Reading a nanobody interface through its mutants

The surface this nanobody covers is mostly helical, with some loop alongside, and it mixes hydrophobic side chains with polar and charged ones. It belongs to a luciferase domain-containing protein from Bacteroidota, of which the sequence here may be a single domain.

Target: MFLFIIKYFGFLKHVPGLPHVFDGLLRLYTLLFNFRLLEAIDEIEAELVTWENVTTSLHKYGGLQFNYNGKELGHIHSNGLLDMPLSRIVKQRLMLQDKRVKDHHSFVNSGWISVYMNSPKDSVLAITLFKTSYQQLRDRDLCLTQKETPC

Starting nanobody: QVQLVESGGGVVQPGRSLRLSCAASGSILLFDETGWYRQAPGKQRELVASIALMGVLINYADSVKGRFTISRDNSKNTMYLQMNSLKPEDTAVYYCYAKKESYSKEDPGKTYDYWGQGTQVTVSS

Predicted starting complex, target first:
């Protein structure tokens, strides 16, 4: 359903408010048919908000977004789709390490990854991926503030 | 609660190979860094190889570069050290290790280190 809607109706994401309504419908669907996945998403949020410099926001195209010092760590749609921006090198290596890490459904030639969470057991992988994204952004900030070497 | 158990050590002739394994009792994905240290008789424990950032960052001691290869299998929660072209100076007790870092606002940067019991590698001439 999600991929079908993106494929044929993706232009509607630019209508203000519509992505949030769609994500609300995804949340209702998940509540009815896989509520343990919503519990897993809540668990991920509860963990990440304890992290230094991490905040949450509403993602532009629906779902829960996590930020490190104003920069996106990643976001989770209410159907359990995790999208995360990483460097291309990190993405390539992660995809070799774990089959659940996929190319992003729209931005295949980029550092973006997707993980299609289906159950609470996927929260361990999700949190670990958020740690990787966090470390990349933190290391980049340290490099920029110290100005000792090229980032 | 996390336990690390090494295996694969032994006595080998120079120029031969050994593969060390380290099994974790929990998910190795939860560690920020995992790797191998070694301690030769009368010397300080030294880093041999490490994996960080889910395998993105891999470091080797200069003395083992090109001869040793670190790897891991996340589905088996097992880490490996392939040791090729072994030399007598590689004789040591090899320790598996793992490190967690706290990202919590309350304890930023606090680390928790976990060590195996060690496995003896002897390279006899």
């Amino acid at each position: 359903m999600f991929l079908f809607i993106i494929k044929y109706f993706g232009f509607l994401k630019h209508v203000p408010g519509l992505p949030h309504v769609f994500d609300g419908l995804l949340r209702l669907y998940t509540l009815l048919f896989n509520f343990r996945l919503l519990e897993a998403i809540d668990e991920i949020e509860a963990e990440l908000v304890t992290w230094e410099n991490v905040t949450t926001s509403l993602h532009k195209y629906g779902g829960l977004q996590f930020n490190y010092n104003g920069k996106e760590l990643g976001h989770i749609h209410s159907n359990g789709l995790l999208d995360m921006p990483l460097s291309r090198i990190v993405k390539q290596r992660l995809m070799l390490q774990d089959k659940r890490v996929k190319d992003h459904h729209s931005f295949v030639n980029s550092g973006w990854i997707s993980v299609y969470m289906n159950s609470p057991k996927d929260s361990v992988l999700a949190i670990t991926l958020f740690k990787t994204s966090y470390q990349q952004l933190r290391d980049r900030d340290l490099c920029l503030t110290q100005k000792e070497t090229p980032c | 609660q996390v336990q690390l158990v090494e295996s694969g050590g032994g006595v080998v002739q120079p120029g031969r190979s050994l593969r060390l394994s380290c099994a974790a009792s929990g998910s190795i994905l939860l560690f920020d860094e995992t790797g191998w240290y070694r301690q030769a008789p009368g010397k300080q424990r030294e880093l041999v190889a490490s994996i960080a950032l889910m395998g993105v960052l891999i470091n080797y001691a200069d003395s083992v570069k090109g001869r040793f290869t670190i790897s891991r299998d996340n589905s088996k929660n097992t880490m490996y050290l392939q040791m090729n072209s072994l030399k007598p100076e590689d004789t040591a007790v090899y320790y598996c290790y793992a490190k967690k870092e706290s990202y919590s606002k309350e304890d930023p940067g606090k680390t928790y280190d976990y060590w195996g019991q060690g496995t003896q590698v002897t390279v006899s001439s």

All structures and binding outcomes here are computed, and none comes from an assay. Residues are numbered sequentially along each chain, not by an antibody scheme. Mutations are always in the nanobody, and each mutant is built on and compared with the baseline, the best design so far.

1. Q: If we make Leu57Phe in CDR2, is the nanobody predicted to lose grip on the target? A: No, its predicted grip tightens. The starting design has no reliable binding pose, and the mutant acquires one. Yet Phe57 makes no lasting contact with the target, so contacts do not explain the gain. Phe57 enters the baseline.

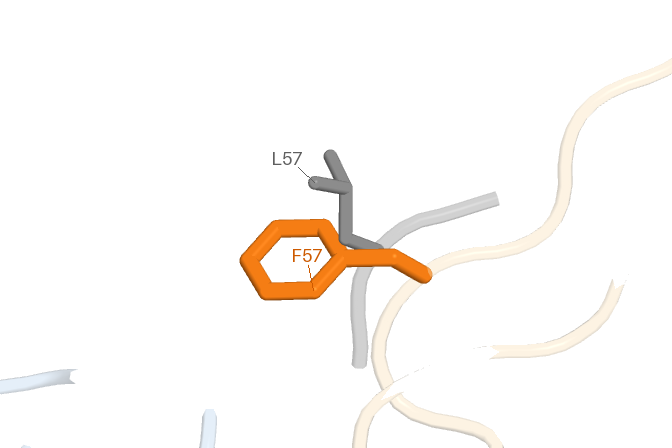
Leu57Phe, with the old side chain gray and the new one orange; target residues, blue in these close-ups, are too distant to be drawn here. Only one of the repeated predictions is pictured each time, with dashes for its possible hydrogen bonds; the description keeps to bonds found in a majority of the models.

2. Q: Should Ser104Leu with Lys105Arg, both in CDR3, bind worse than the baseline? A: Yes, it is predicted to, and no dependable pose remains. Ser104 only grazes the target's Thr50 and Trp51, but Lys105 hydrogen-bonds to the backbone of Val49 and Thr50 and rests against Thr50, Trp51 and Glu52. Bulkier residues may disturb this close fit, though we cannot say which mutation is responsible.

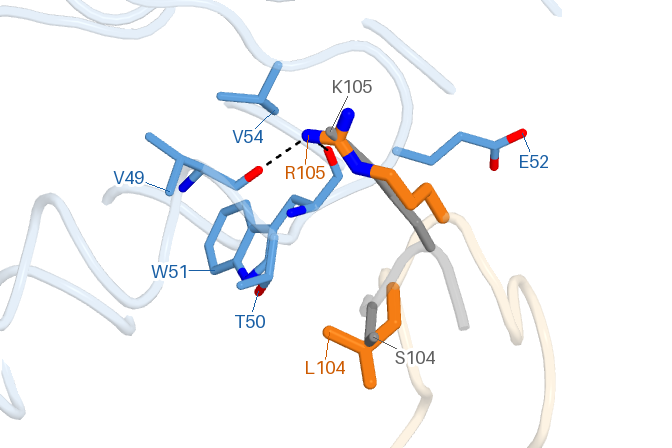
Ser104Leu and Lys105Arg beside the target's Val49, Thr50, Trp51 and Glu52.

3. Q: True or false: Leu29Tyr in CDR1 with Val56Glu in CDR2 impairs recognition? A: False; predicted recognition stays about steady. Tyr29 keeps leucine's contact with the target's Val124, trades a backbone hydrogen bond to Thr128 for packing, and hydrogen-bonds to Asp98. Glu56 keeps valine's Val90 contact and backbone bond to Arg93, but stops packing against Arg93 and Leu94. Gains and losses may cancel, and the baseline stands.

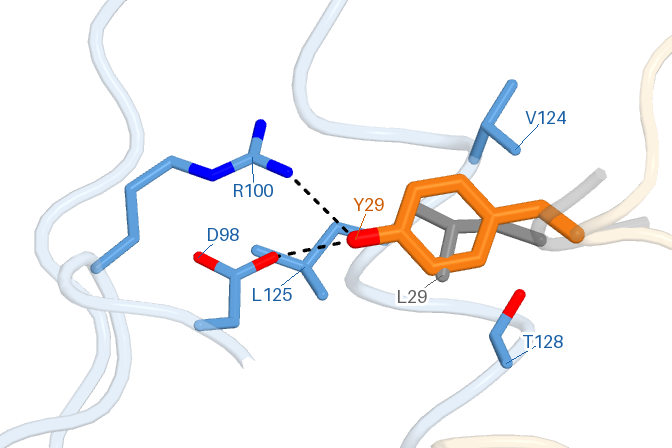
Leu29Tyr near the target's Asp98, Val124 and Thr128.

4. Q: Would Ser104Thr loosen the grip? A: No, the modelled grip is about the same. Threonine brushes the target's Thr50 and Trp51, as serine does, and also Glu52. There seems to be room for an extra methyl group but little use for it, so Ser104 stays.

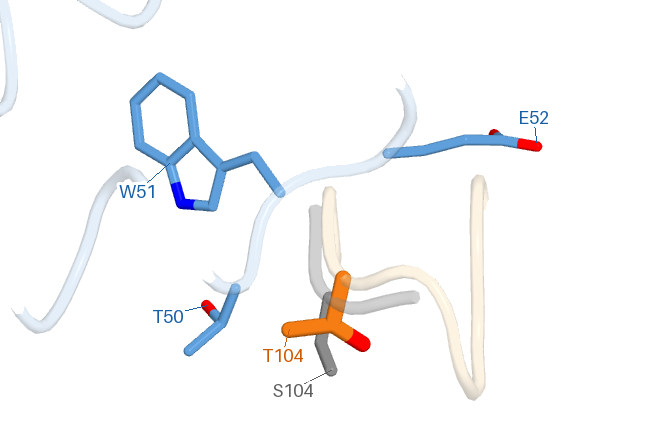
Ser104Thr beside the target's Thr50, Trp51 and Glu52.

5. Q: Do we expect Phe57Tyr with Pro108Phe to bind worse than the baseline? A: No, it is predicted to bind better. Tyr57 just reaches the target's Asp139. In CDR3, Pro108 lies against Glu52 alone, whereas Phe108 also covers Tyr134 and Arg138. That broader aromatic contact may outweigh the loss of the nanobody's Val56 packing and Glu101 salt bridge, with Arg93 and Arg138 respectively. Neither mutation is tested alone, and both are carried forward.

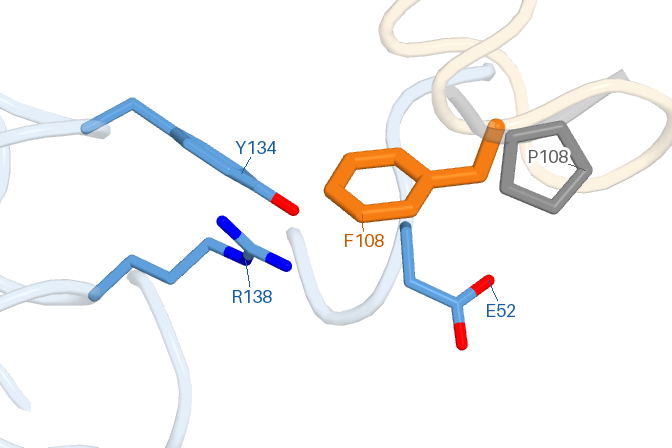
Pro108Phe with the target's Glu52, Tyr134 and Arg138.

6. Q: Is it true that Gly55Trp in CDR2 harms recognition? A: True; predicted recognition suffers greatly. Both residues merely skim the target's Arg93, so the large ring adds little. The nanobody's Met54 loses Leu125, while its Leu30 gains a backbone hydrogen bond to Lys131. The loop may need glycine's small size or backbone freedom.

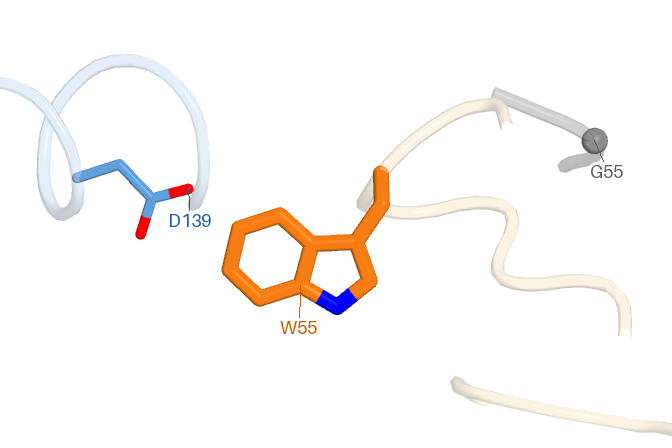
Gly55Trp, with the old binder laid onto the new pose and the target's Asp139 drawn.

7. Q: With Lys105Asn, would the nanobody lose grip? A: Yes, its predicted grip loosens sharply, leaving no reliable pose. Lys105 pairs backbone to backbone with the target's Thr50 and leans on Thr50 and Trp51. Asparagine could in principle make the same backbone bond, so lysine's long side chain or its charge probably matters.

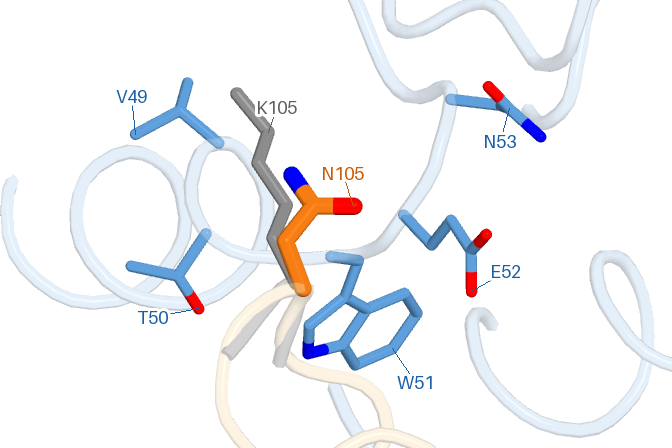
Lys105Asn beside the target's Val49, Thr50, Trp51 and Glu52.

8. Q: Should Tyr103Val in CDR3 bind worse than the baseline? A: No, it is predicted to bind far better. Valine keeps tyrosine's packing against the target's Trp51, Lys131 and Tyr134 and its backbone pairing with Glu52, but gives up Gln135. The nanobody's Asp32 now hydrogen-bonds to Gln135, and CDR2 rearranges its contacts. A smaller hydrophobic side chain may let the loops settle more closely. Val103 joins the baseline.

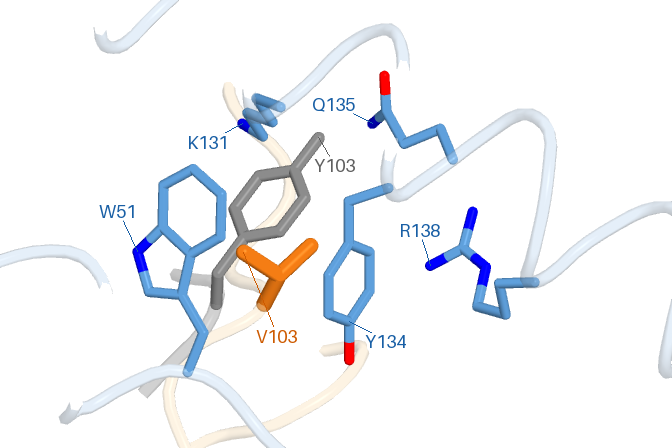
Tyr103Val among the target's Trp51, Lys131, Tyr134 and Gln135.

9. Q: True or false: Met54Ser in CDR2 impairs recognition? A: True, in the prediction. Methionine nestles against the target's Leu94, Thr128 and Leu129, whereas serine makes only glancing contacts. The neighboring Leu53 and Val56 also lose their packing against Val90 and Leu94, respectively. A short polar side chain probably leaves this hydrophobic patch underfilled.

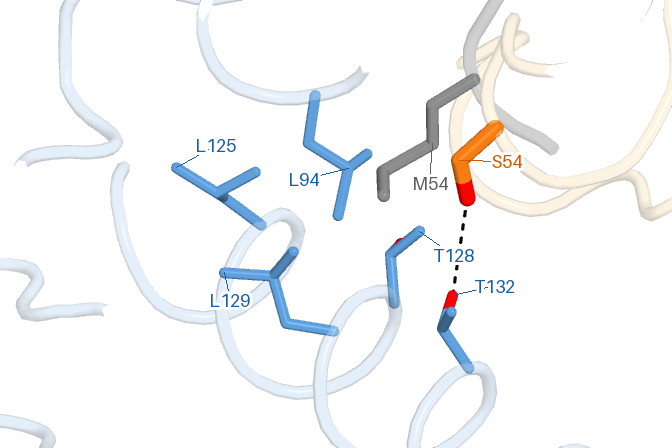
Met54Ser near the target's Leu94, Thr128, Leu129 and Thr132.

10. Q: Would Asp32Glu in CDR1, together with Ser104Leu, weaken the grip? A: Yes, the computed grip is far weaker, with no trustworthy pose. In the baseline, Asp32 forms a salt bridge with the target's Lys131 and a hydrogen bond with Gln135, while Ser104 now bonds to the backbone of Thr50. Glutamate keeps the charge but changes its reach, and leucine lacks a hydroxyl. Either could be responsible.

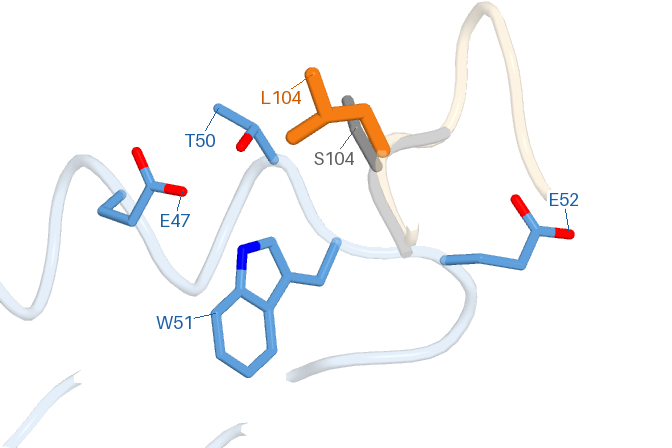
Ser104Leu beside the target's Glu47, Thr50, Trp51 and Glu52.

11. Q: Is Val56Tyr expected to bind worse than the baseline? A: Yes, predicted binding is worse. Valine sits against the target's Arg93 and Leu94. Tyrosine lies against Ile89 and Val90 instead, with a backbone hydrogen bond to Arg93, and the nanobody's Leu53 loses Val90. The ring may displace its neighbor, a cost that Leu29's new contact with Thr128 apparently does not repay.

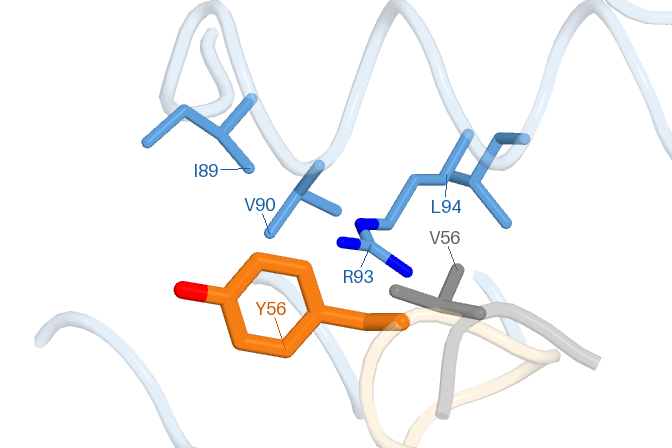
Val56Tyr with the target's Ile89, Val90, Arg93 and Leu94.

12. Q: Is it true that Met54Thr with Val103Phe harms recognition? A: True; predicted recognition falls steeply, and no reliable pose is found. Threonine shortens the side chain that reaches the target's Leu94, Thr128 and Leu129, while phenylalanine puts a ring back beside Trp51 and Tyr134. Both resemble residues that fared less well earlier, but their effects cannot be separated here.

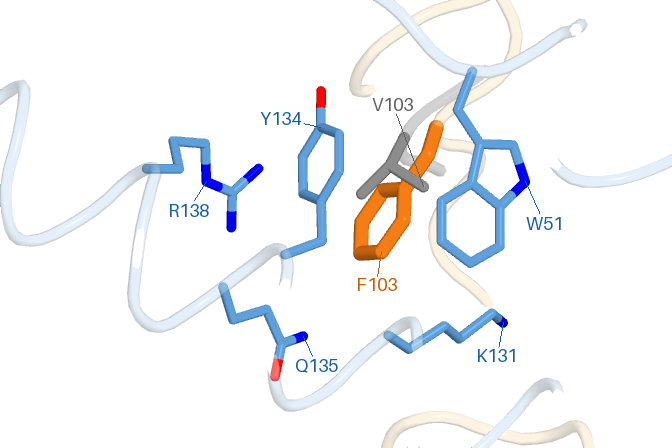
Val103Phe among the target's Trp51, Lys131, Tyr134 and Gln135.

13. Q: If we combine Leu30Tyr in CDR1 with Glu101Ala in CDR3, is grip lost? A: Yes, the predicted grip loosens greatly. Tyr30 meets the target's Val124 just as leucine does. Ala101 keeps a backbone hydrogen bond to Lys131 but loses glutamate's bond to Gln135 and its salt bridge with Arg138, which is present again in this baseline. The missing carboxylate is the likelier cause, though it is not tested alone.

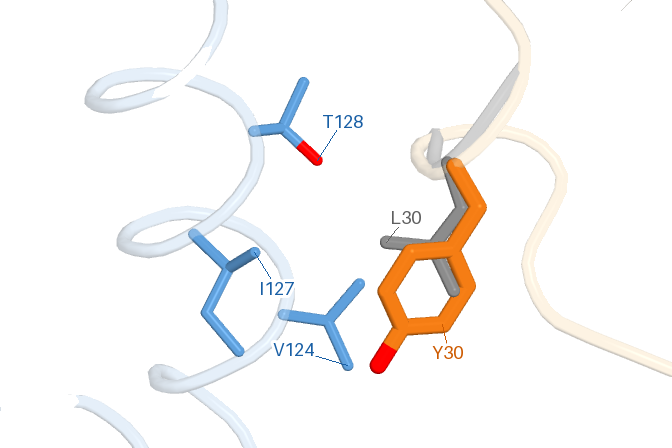
Leu30Tyr near the target's Val124, Ile127 and Thr128.

14. Q: Should Leu30Gly bind worse than the baseline? A: Yes, it is modelled as the weaker binder. Leucine rests on the target's Val124, whereas glycine only brushes Thr128 and Lys131. Removing the side chain probably costs hydrophobic contact and may also make CDR1 floppier.

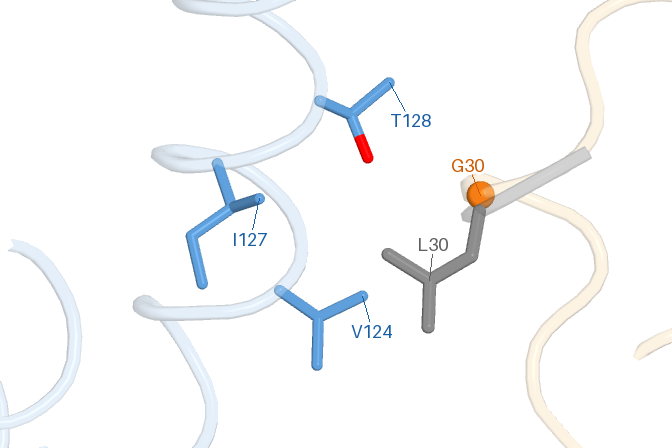
Leu30Gly near the target's Val124, Ile127 and Thr128.

15. Q: True or false: Val103Ile impairs recognition? A: False; predicted recognition is about unchanged. Isoleucine preserves the packing against the target's Trp51, Lys131 and Tyr134 and the backbone pairing with Glu52. One extra carbon seems to fit without adding anything, so Val103 stays.

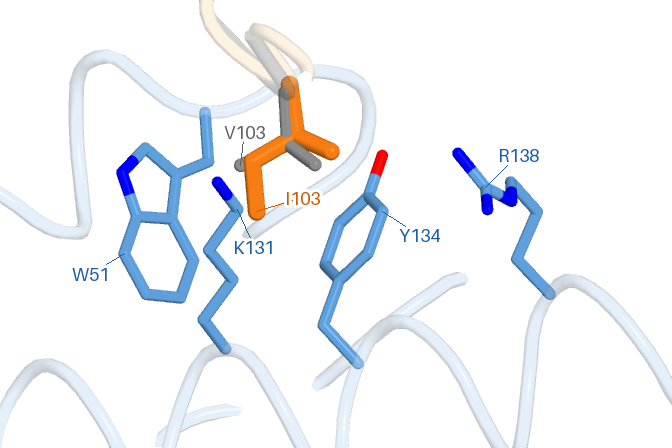
Val103Ile among the target's Trp51, Lys131, Tyr134 and Arg138.

16. Q: Would Val103Leu cost the nanobody grip? A: No, the computed grip is much the same. Leucine also meets the target's Trp51, Lys131 and Tyr134 and pairs with the Glu52 backbone. The site appears to accept a modest aliphatic side chain wherever it branches. The baseline is unchanged.

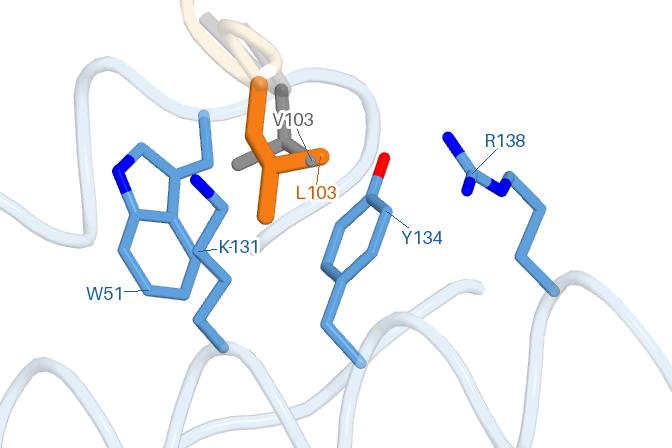
Val103Leu among the target's Trp51, Lys131, Tyr134 and Arg138.

17. Q: Do we expect Asp32Gly with Ser104Tyr to bind worse than the baseline? A: Yes, far worse in the prediction, with no dependable pose. Glycine removes the carboxylate that engages the target's Lys131 and Gln135, and tyrosine places a large ring where serine bonds to the Thr50 backbone. Either change, or both, could undo the fit.

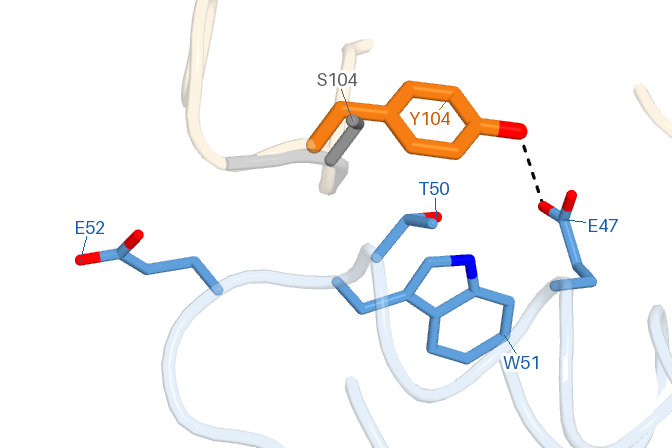
Ser104Tyr beside the target's Glu47, Thr50, Trp51 and Glu52.

The best design overall is mutant 8, which differs from the start by Leu57Tyr, Tyr103Val and Pro108Phe. It is predicted to bind far better than the starting nanobody, with moderate confidence in the modelled interface.

Final nanobody: QVQLVESGGGVVQPGRSLRLSCAASGSILLFDETGWYRQAPGKQRELVASIALMGVYINYADSVKGRFTISRDNSKNTMYLQMNSLKPEDTAVYYCYAKKESVSKEDFGKTYDYWGQGTQVTVSS

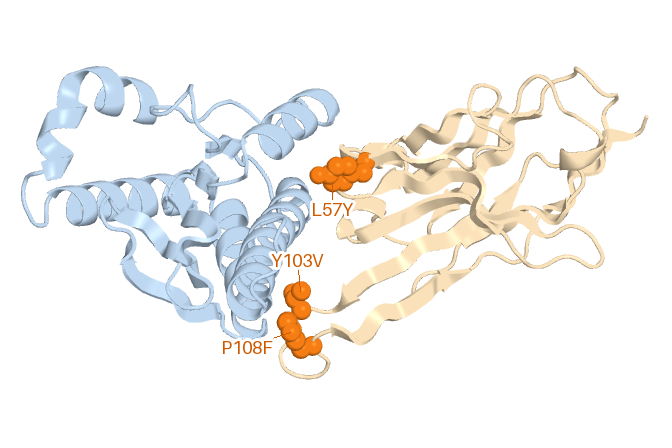
The whole final complex, with the target pale blue, the nanobody pale orange and the side chains that differ from the start as orange spheres.

So what does this target want? In CDR3, the predictions favor valine, isoleucine or leucine at 103, against the target's Trp51, Lys131 and Tyr134. They favor lysine at 105 and a small hydroxyl residue at 104, along the target stretch from Val49 to Glu52. Phe108 adds cover over Glu52 and Tyr134, although its predicted benefit is shared with Tyr57, which has little direct contact.

On the helices, the predictions favor hydrophobic side chains: the nanobody's Met54 against Leu94, Thr128 and Leu129, its Val56 against Arg93 and Leu94, and its Leu30 against Val124, with Leu29 and Leu53 packing nearby. The acidic Asp32 and Glu101 meet the target's Lys131, Gln135 and Arg138 and look worth keeping, though each is changed only alongside another mutation.

The predictions argue against tryptophan at 55, tyrosine at 56 or 103, and shortening the side chains at 30, 54 or 105. Bulky residues at 104 are also suspect, but that evidence comes only from double mutants.